# Designing a minibinder against bacterial dihydrofolate reductase

The target, a bacterial dihydrofolate reductase: MMTISHVVAMAENRVIGKDGQMPWHIPGEQKIFRELTVGKALILGRKTHESIGRVLPDRITIIVSRKKDYEVPGAHVVHDIDEAIRLAREFGKEDIVIGGGGELFSQTLPVTDKVYLSIVHADFDGETFYPELPKEEFVEKARKEIDASIPYAFVEFERVKGK

The starting design, an 83-residue minibinder: MELLRELIAGAKTPREFAARADKNGEATARRLGESLRDATRAEIEAVFEEQFGAEQVEKTLNQLIFMLDEYGVDLEKLRFFNQ

Co-folded model of the target and the binder:
């Protein structure tokens, strides 16, 4: 059974990036990201991968790019999200994580089963946003307030059955 | 600092340095966290600048922070992170 998840951090004003980069370092966030993605297929847009700057170990990384000659040693480059999902399944991965960016989040939200959302309790300037979750389609299942140097909430949403 | 210099020695690019660190990443991150506890940001940046040039320093530092956090190193206990 295939599960598609988002793992994302956003500001209170829903900003997820500025100039192709996250504007913050939140202690503990990358540990959560690793825990949610290890052993799974991780689908990233090209700019998100370039912001991370390396292929993260212990998971299958699939990068979506329209560039014909774009190659990343250690990862798989495909041209659209449907190709990425098919390739993940060919590797036997039924747990598929979308790690960004904004275009991929928007494209995949209609088929997403779970959202793991870190909400930084501050506003940031940026041009890339995480889409609003349709309130009738997702239910908040868990929330944890984390007291870090930049406080944030870690929130889990699940898609309502049949929606 | 000594472990950082050992890991980076001979690496031609930040990507190559990252690959070396990821080879045994959890253990390497733990040891780097211990080794870098009292290191200043300037000391770490100087190592990156010497090895890769000034234009790569910020990117390489962000990669180090990402890797340390990924493996559960408490960033708030590291001097360079709090500067």
């Amino acid at each position: 059974m295939m599960t598609i998840s988002h793992v994302v951090a956003m500001a209170e004003n829903r900003v997820i990036g500025k100039d192709g980069q996250m504007p913050w370092h939140i202690p503990g966030e990358q540990k959560i990201f690793r825990e949610l993605t290890v052993g799974k297929a991780l689908i990233l847009g090209r700019k998100t991968h370039e912001s991370i700057g390396r292929v993260l170990p212990d998971r299958i990384t699939i990068i979506v790019s329209r560039k014909k000659d774009y190659e990343v040693p250690g990862a798989h480059v495909v041209h659209d999200i449907d190709e990425a999902i098919r390739l993940a399944r060919e590797f036997g991965k039924e747990d598929i994580v979308i790690g960004g960016g904004g275009e991929l989040f928007s494209q995949t939200l209609p088929v997403t089963d779970k959202v793991y959302l870190s909400i930084v309790h501050a506003d940031f300037d940026g041009e890339t946003f995480y889409p609003e979750l349709p309130k009738e389609e997702f239910v908040e299942k868990a929330r944890k307030e984390i007291d870090a140097s930049i406080p944030y909430a870690f929130v889990e949403f699940e898609r309502v059955k049949g929606k | 600092m000594e472990l950082l210099r050992e890991l980076i020695a001979g690496a031609k690019t930040p990507r190559e340095f990252a690959a070396r660190a990821d080879k045994n990443g959890e253990a390497t991150a733990r040891r780097l966290g211990e080794s870098l506890r009292d290191a200043t940001r300037a000391e770490i940046e100087a190592v990156f600048e010497e090895q890769f040039g000034a234009e790569q320093v910020e990117k390489t530092l962000n990669q180090l922070i990402f890797m340390l956090d990924e493996y559960g190193v408490d960033l708030e206990k590291l001097r360079f992170f709090n500067q």

The site on the target combines helices and loops. A loop carrying His25 and Pro27 leads into a helix bearing Gln30, Phe33 and Arg34. A second helical stretch, His49 to Ile52, runs into a loop containing Gly53, Arg54, Pro57 and Arg59, and other loops contribute Gln21 and Ser149. The binder faces this surface with its second helix, its fifth helix and the tail that follows.

All structures and outcomes here come from a structural model, so they are plausible predictions that no measurement has verified. Each round makes one edit to the best design so far, called the reference, and is judged against it.

## Round 1: E70A

Glu70, in the binder's fifth helix, forms salt bridges with the target's Arg54 and Arg59 and rests against Gln30 and Arg34. The edit cuts it back to alanine.

The result is a large predicted loss, and the starting design remains the reference. The model can no longer place the binder with confidence, so there are no new contacts to inspect. The likely reason is that a methyl group offers neither the charge nor the reach to engage a cluster of arginines.

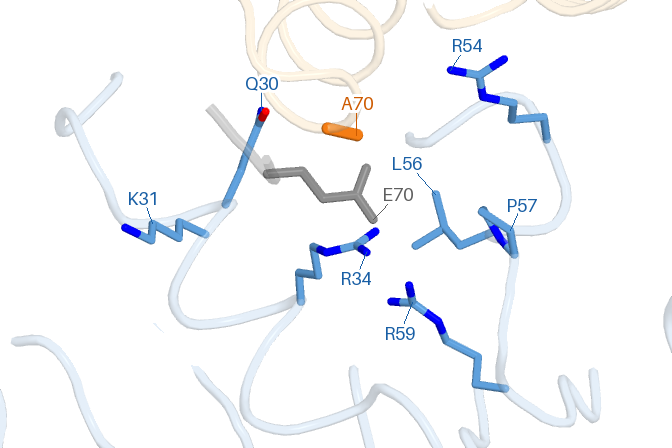
E70A, with the old side chain in gray, the new one in orange and target residues in blue, including Gln30, Arg34, Arg54 and Arg59. Here and below, any dashes link polar atoms that lie close in one sampled model; only those that persist from model to model count as bonds in the text.

## Round 2: E70N

The same binder glutamate, with its salt bridges to the target's Arg54 and Arg59, now becomes asparagine, which is polar, neutral and one carbon shorter.

This too brings a large predicted loss, again without a reliable binding geometry, and Glu70 stays. Taken with the alanine, it suggests that hydrogen-bonding ability alone is insufficient here. Negative charge probably matters, although both replacements also shorten the side chain, so charge and length are not separated.

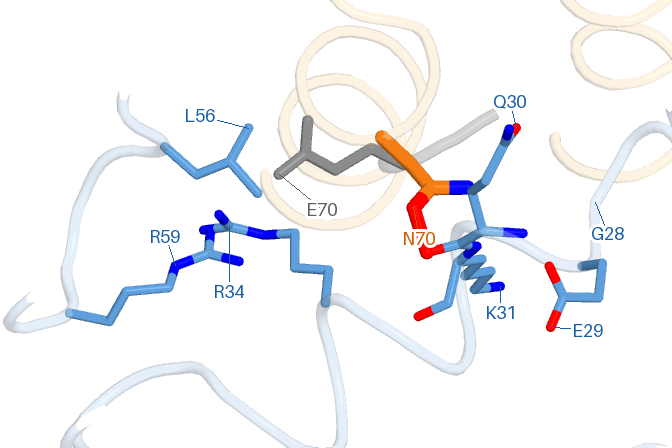
E70N, shown with the target's Gln30, Arg34 and Arg59.

## Round 3: A18N

Ala18, in the binder's second helix, lies against the target's Arg54. Asparagine adds an amide group at this position.

The model predicts a large gain, and A18N is carried forward in the new reference. Asn18 keeps the Arg54 contact and adds a hydrogen bond to the backbone of the target's Gly53. The binder's Gln63 gives up its own bond to Gly53 and bonds to the backbone of the target's Glu50 and Ser51, while the binder's Asn62 gains a bond to the target's Gln21. A short amide seems well suited to this stretch of backbone, and the rearrangement around it may supply part of the benefit.

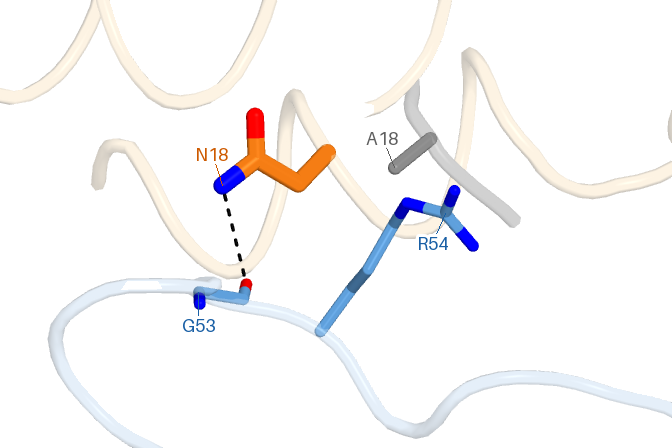
A18N beside the target's Gly53 and Arg54.

## Round 4: N18Y

The binder's Asn18, which bonds to the target's Gly53 and touches Arg54, is exchanged for a much larger aromatic residue, tyrosine.

A predicted loss follows, so asparagine is kept. Tyr18 still lies against Arg54 but makes no bond to Gly53. Three other hydrogen bonds disappear: from the binder's Arg15, Asn62 and Gln63 to the target's His49, Gln21 and Ser51, respectively. The ring probably holds its hydroxyl too far out to stand in for the amide, and its bulk may shift the neighbouring contacts.

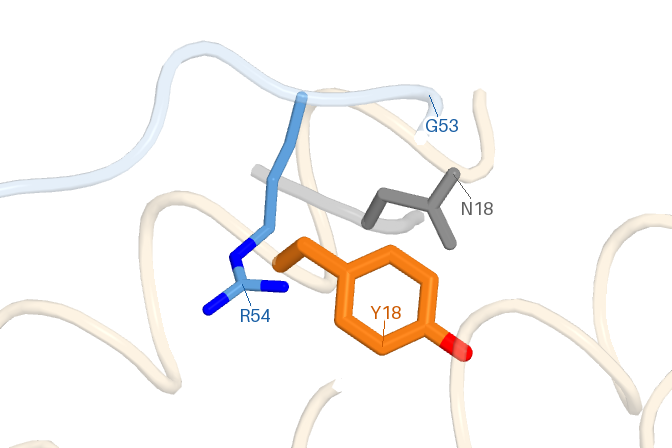
N18Y with the target's Gly53 and Arg54.

## Round 5: F81Y

Phe81, in the binder's tail, sits against the target's His25 and Pro27. Tyrosine keeps the ring and adds a hydroxyl.

The prediction is essentially unchanged, and the reference retains Phe81. Tyr81 preserves both contacts and adds a hydrogen bond to the backbone of His25. An extra bond need not be a net benefit, perhaps because both partners must give up bonds to water to form it.

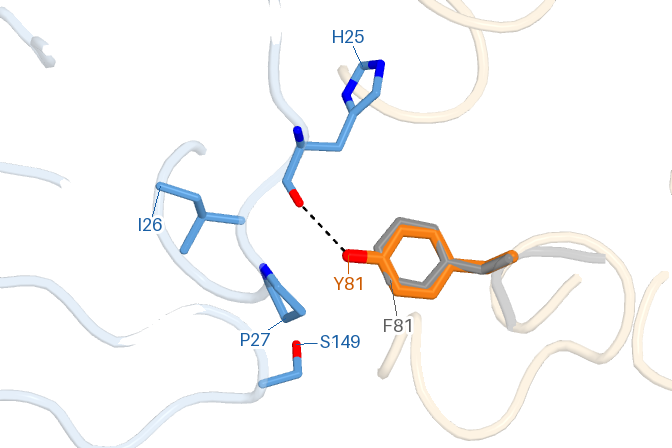
F81Y near the target's His25, Ile26 and Pro27.

## Round 6: N18D

The edit returns to the binder's Asn18, next to the target's Gly53 and Arg54. Aspartate has nearly the same shape but carries a negative charge.

The predicted loss is large, and Asn18 stays. Asp18 touches Arg54 without forming a salt bridge, and the Gly53 bond is gone. The binder's Phe66 picks up a contact with Arg54, but its Arg15, Asn62 and Gln63 lose bonds to the target's His49, Gln21 and Glu50, respectively.

Asparagine can donate a hydrogen bond to a backbone carbonyl, whereas charged aspartate cannot. A need for a donor at just this reach would fit alanine, tyrosine and aspartate all faring worse than asparagine.

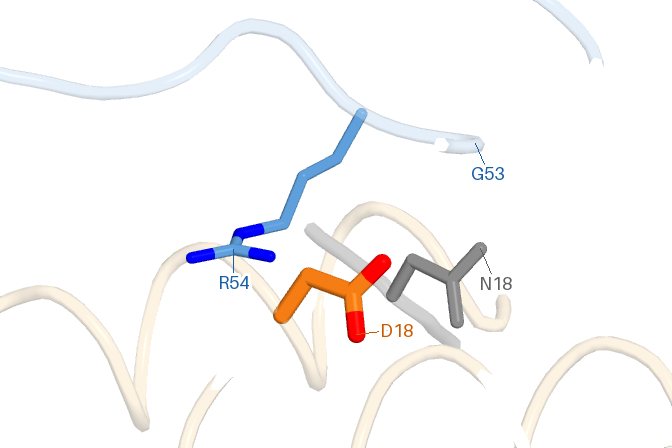
N18D next to the target's Gly53 and Arg54.

## Round 7: R15K

In the reference, Arg15 of the binder's second helix lies against the target's His49 and hydrogen-bonds to it. Lysine retains the positive charge with a different end group.

This swap gives a predicted loss and is not adopted. Lys15 makes no lasting contact with the target. Charge alone therefore seems inadequate: arginine's longer reach and flat guanidinium group are probably what let it engage the histidine.

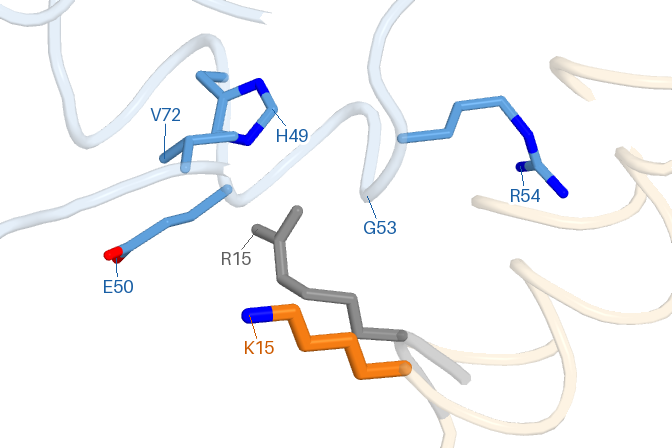
R15K, with the target's His49, Glu50, Gly53 and Arg54.

## Round 8: M67L

Met67, in the binder's fifth helix, rests against the target's Arg54. Leucine is also hydrophobic, but shorter and branched.

Here there is a predicted gain, and the reference now carries both A18N and M67L. Leu67 touches the same arginine, and the only other change is that the binder's Gln63 loses its bond to the target's Ser51. These contacts do not explain the gain. Possibly leucine, which favors helices and is less flexible than methionine, offers a better-defined surface to the arginine's hydrocarbon stem.

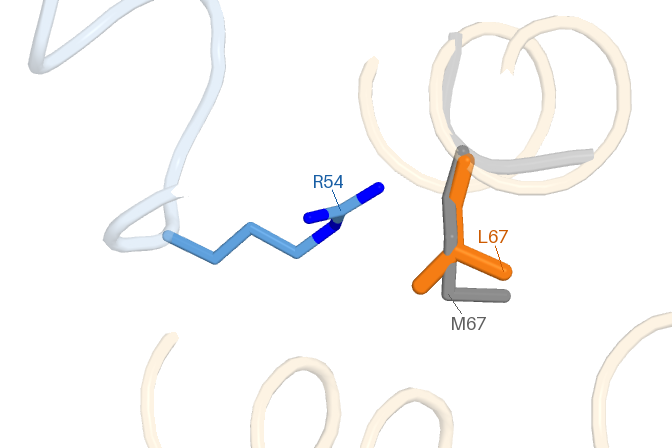
M67L alongside the target's Arg54.

## Round 9: F81Y

The binder's Phe81, still against the target's His25 and Pro27, is again changed to tyrosine, this time with Leu67 in place.

In this setting the model predicts a loss, and phenylalanine remains. Tyr81 makes the same contacts and backbone bond as in round 5. The binder's Gln63 regains its bond to the target's Ser51, but the binder's Leu75 comes away from Pro27. The hydroxyl may slightly displace the tail, though the contacts do not show why that would depend on position 67. In neither setting does the added bond bring a gain.

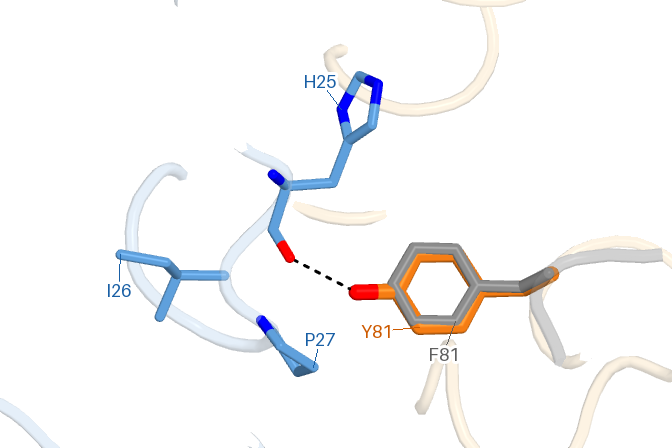
F81Y in the Leu67 design, with the target's His25, Ile26 and Pro27.

## Round 10: I65Y

Ile65, in the binder's fifth helix, touches the target's His25. The edit replaces its compact aliphatic side chain with tyrosine.

A large predicted loss leaves the reference as it was. Tyr65 still touches His25, and the binder's Glu70 even gains a salt bridge with the target's Arg34, so the contacts offer no clear explanation. One possibility is that the ring fits poorly around a histidine already approached by the binder's Asn62 and Phe81.

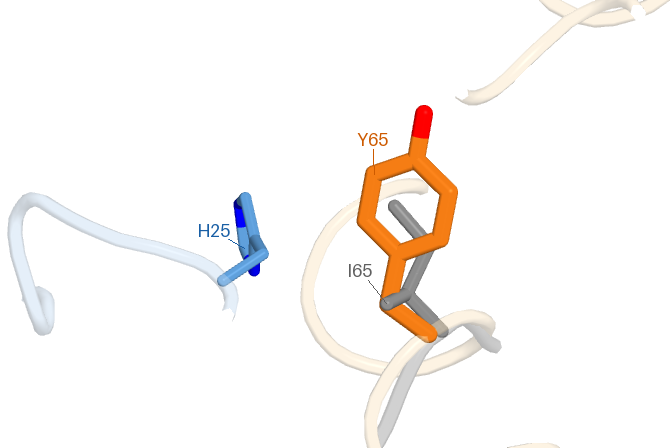
I65Y beside the target's His25.

## Round 11: E58S

Glu58, further back along the binder's fifth helix, has no persistent contact with the target. Serine removes its charge and most of its length.

The edit makes no appreciable difference to the prediction and is not carried forward. Ser58 only grazes the target's Gln21. Unlike Glu70, this glutamate has no steady partner on the target, which is probably why it can go at little cost.

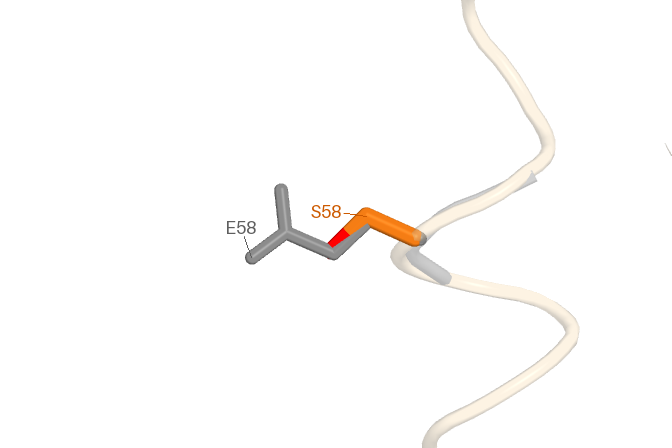
E58S, with no target residue near enough to be drawn.

## Round 12: L67I

The binder's Leu67, against the target's Arg54, becomes its isomer isoleucine, which moves the branch closer to the backbone.

The outcome is a predicted loss, so Leu67 is retained. Ile67 still touches Arg54, and the binder's Gln63 and Glu76 add hydrogen bonds to the target's Ser51 and Ser149, respectively. Since methionine, leucine and isoleucine all reach the arginine, the contacts cannot account for leucine's advantage. Shape is a likelier cause, and isoleucine's branch at the beta carbon is also less comfortable in a helix.

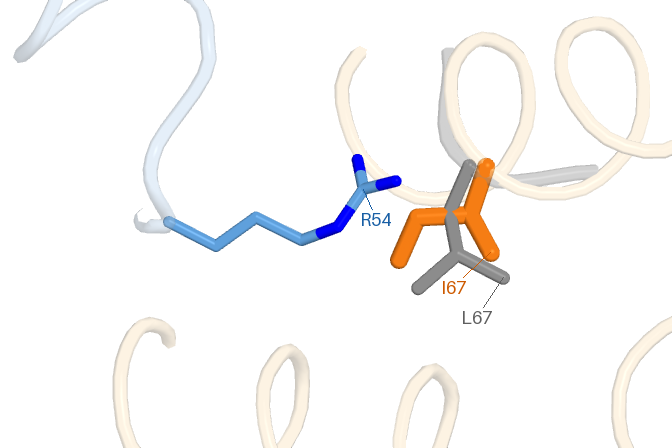
L67I with the target's Arg54.

## Round 13: F66I

In the reference, Phe66 of the binder's fifth helix nestles against the target's Gln30, Phe33 and Ile52. Isoleucine keeps the position hydrophobic but removes the ring.

The model returns a large predicted loss, and Phe66 stays. Ile66 keeps Gln30 and Ile52 and touches the target's Met22, but no longer reaches Phe33. The binder's Asp22 also loses contact with the target's Pro57. The smaller side chain probably underfills this largely hydrophobic patch, and it gives up the contact between two aromatic rings.

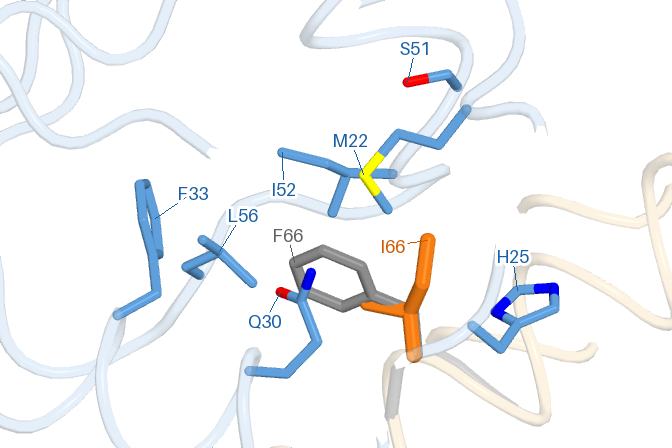
F66I among the target's Met22, Gln30, Phe33 and Ile52.

## Round 14: K59Q

Lys59, in the binder's fifth helix, only brushes the target's Gln21. Glutamine is polar but uncharged.

The predicted outcome is about level with the reference, which keeps lysine. Gln59 makes glancing contact with the target's Gln21 and Glu50. Neither side chain engages firmly, so this position appears to contribute little.

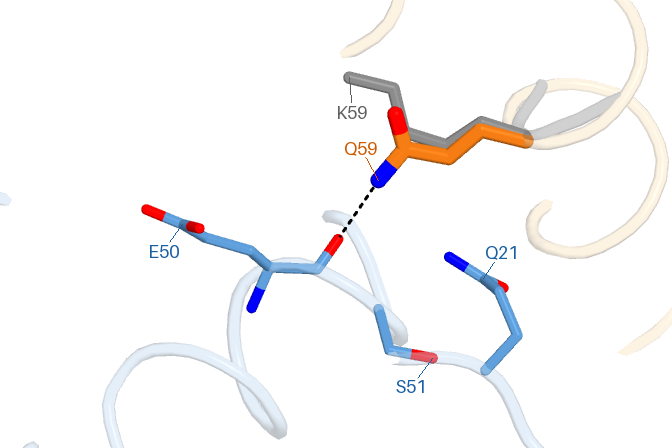
K59Q near the target's Gln21, Glu50 and Ser51.

## Round 15: Y71F

Tyr71, at the end of the binder's fifth helix, lies against the target's Arg34. Phenylalanine removes just the hydroxyl.

That small change produces a predicted loss and is set aside. Phe71 keeps the Arg34 contact, while the binder's Gln63 and Glu76 add bonds to the target's Ser51 and Ser149, respectively. No lost hydrogen bond accounts for the result. Tyrosine's more polar ring may simply suit the charged surroundings better.

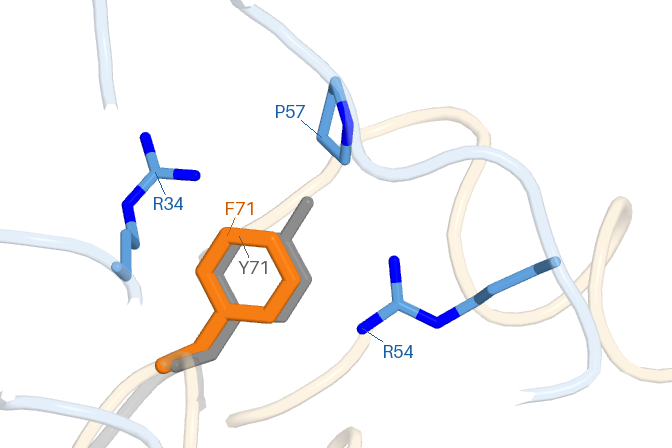
Y71F with the target's Arg34, Arg54 and Pro57.

## Round 16: E76N

Glu76, in the binder's tail, touches the target's Pro27 and hydrogen-bonds to the backbone of Ser149. Asparagine is shorter and neutral.

The model predicts neither a clear gain nor a clear loss, and Glu76 is kept. Asn76 retains the Pro27 contact but loses the bond to Ser149. That bond is probably worth little, as is common where water competes at the rim of an interface.

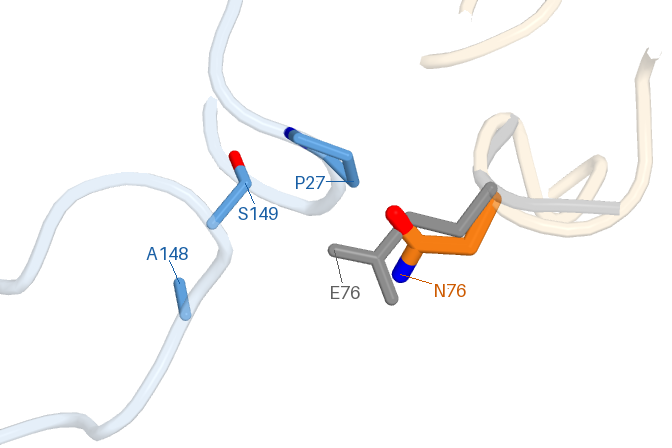
E76N near the target's Pro27, Ala148 and Ser149.

## The overall best design

The best design is the reference set in round 8: MELLRELIAGAKTPREFNARADKNGEATARRLGESLRDATRAEIEAVFEEQFGAEQVEKTLNQLIFLLDEYGVDLEKLRFFNQ

It carries A18N and M67L. Together they give a large predicted gain over the starting design, and the interface is modelled with confidence.

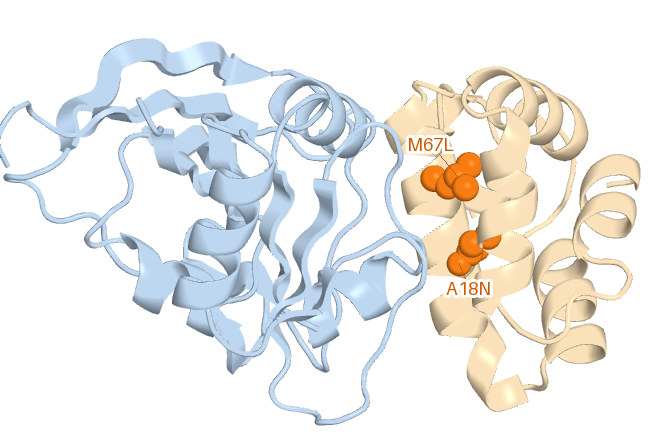
The whole final complex, with the target in pale blue, the binder in pale orange and the side chains that differ from the start as orange spheres.

## What this target wants from a binder

The predictions favor a binder built around the target's arginines and the hydrophobic patch beside them. Binder position 70 does best with glutamate, bridging to the target's Arg54 and Arg59, and position 66 with an aromatic ring that reaches Phe33 and Ile52. Position 18 favors asparagine, a short donor for the target's Gly53 backbone.

Supporting these, the model prefers leucine at binder position 67 against the target's Arg54, arginine at 15 for His49, and tyrosine at 71 against Arg34. Around the target's His25, it favors isoleucine at 65 and finds no benefit in going beyond phenylalanine at 81. The binder's Asp22 pairs with Arg54, and its Asp69 bonds to the target backbone from Gly28 to Gln30, but neither was edited, so their importance is untested. Binder positions 58, 59 and 76 each tolerate the one substitution tried.

The predictions argue against short neutral residues at 70, losing the ring at 66, aspartate or tyrosine at 18, and tyrosine at 65. They also discourage treating similar side chains as interchangeable, since R15K, L67I and Y71F each bring a predicted loss. An added hydrogen bond is no guarantee of a predicted gain against this target, where the fit of each side chain appears to matter more.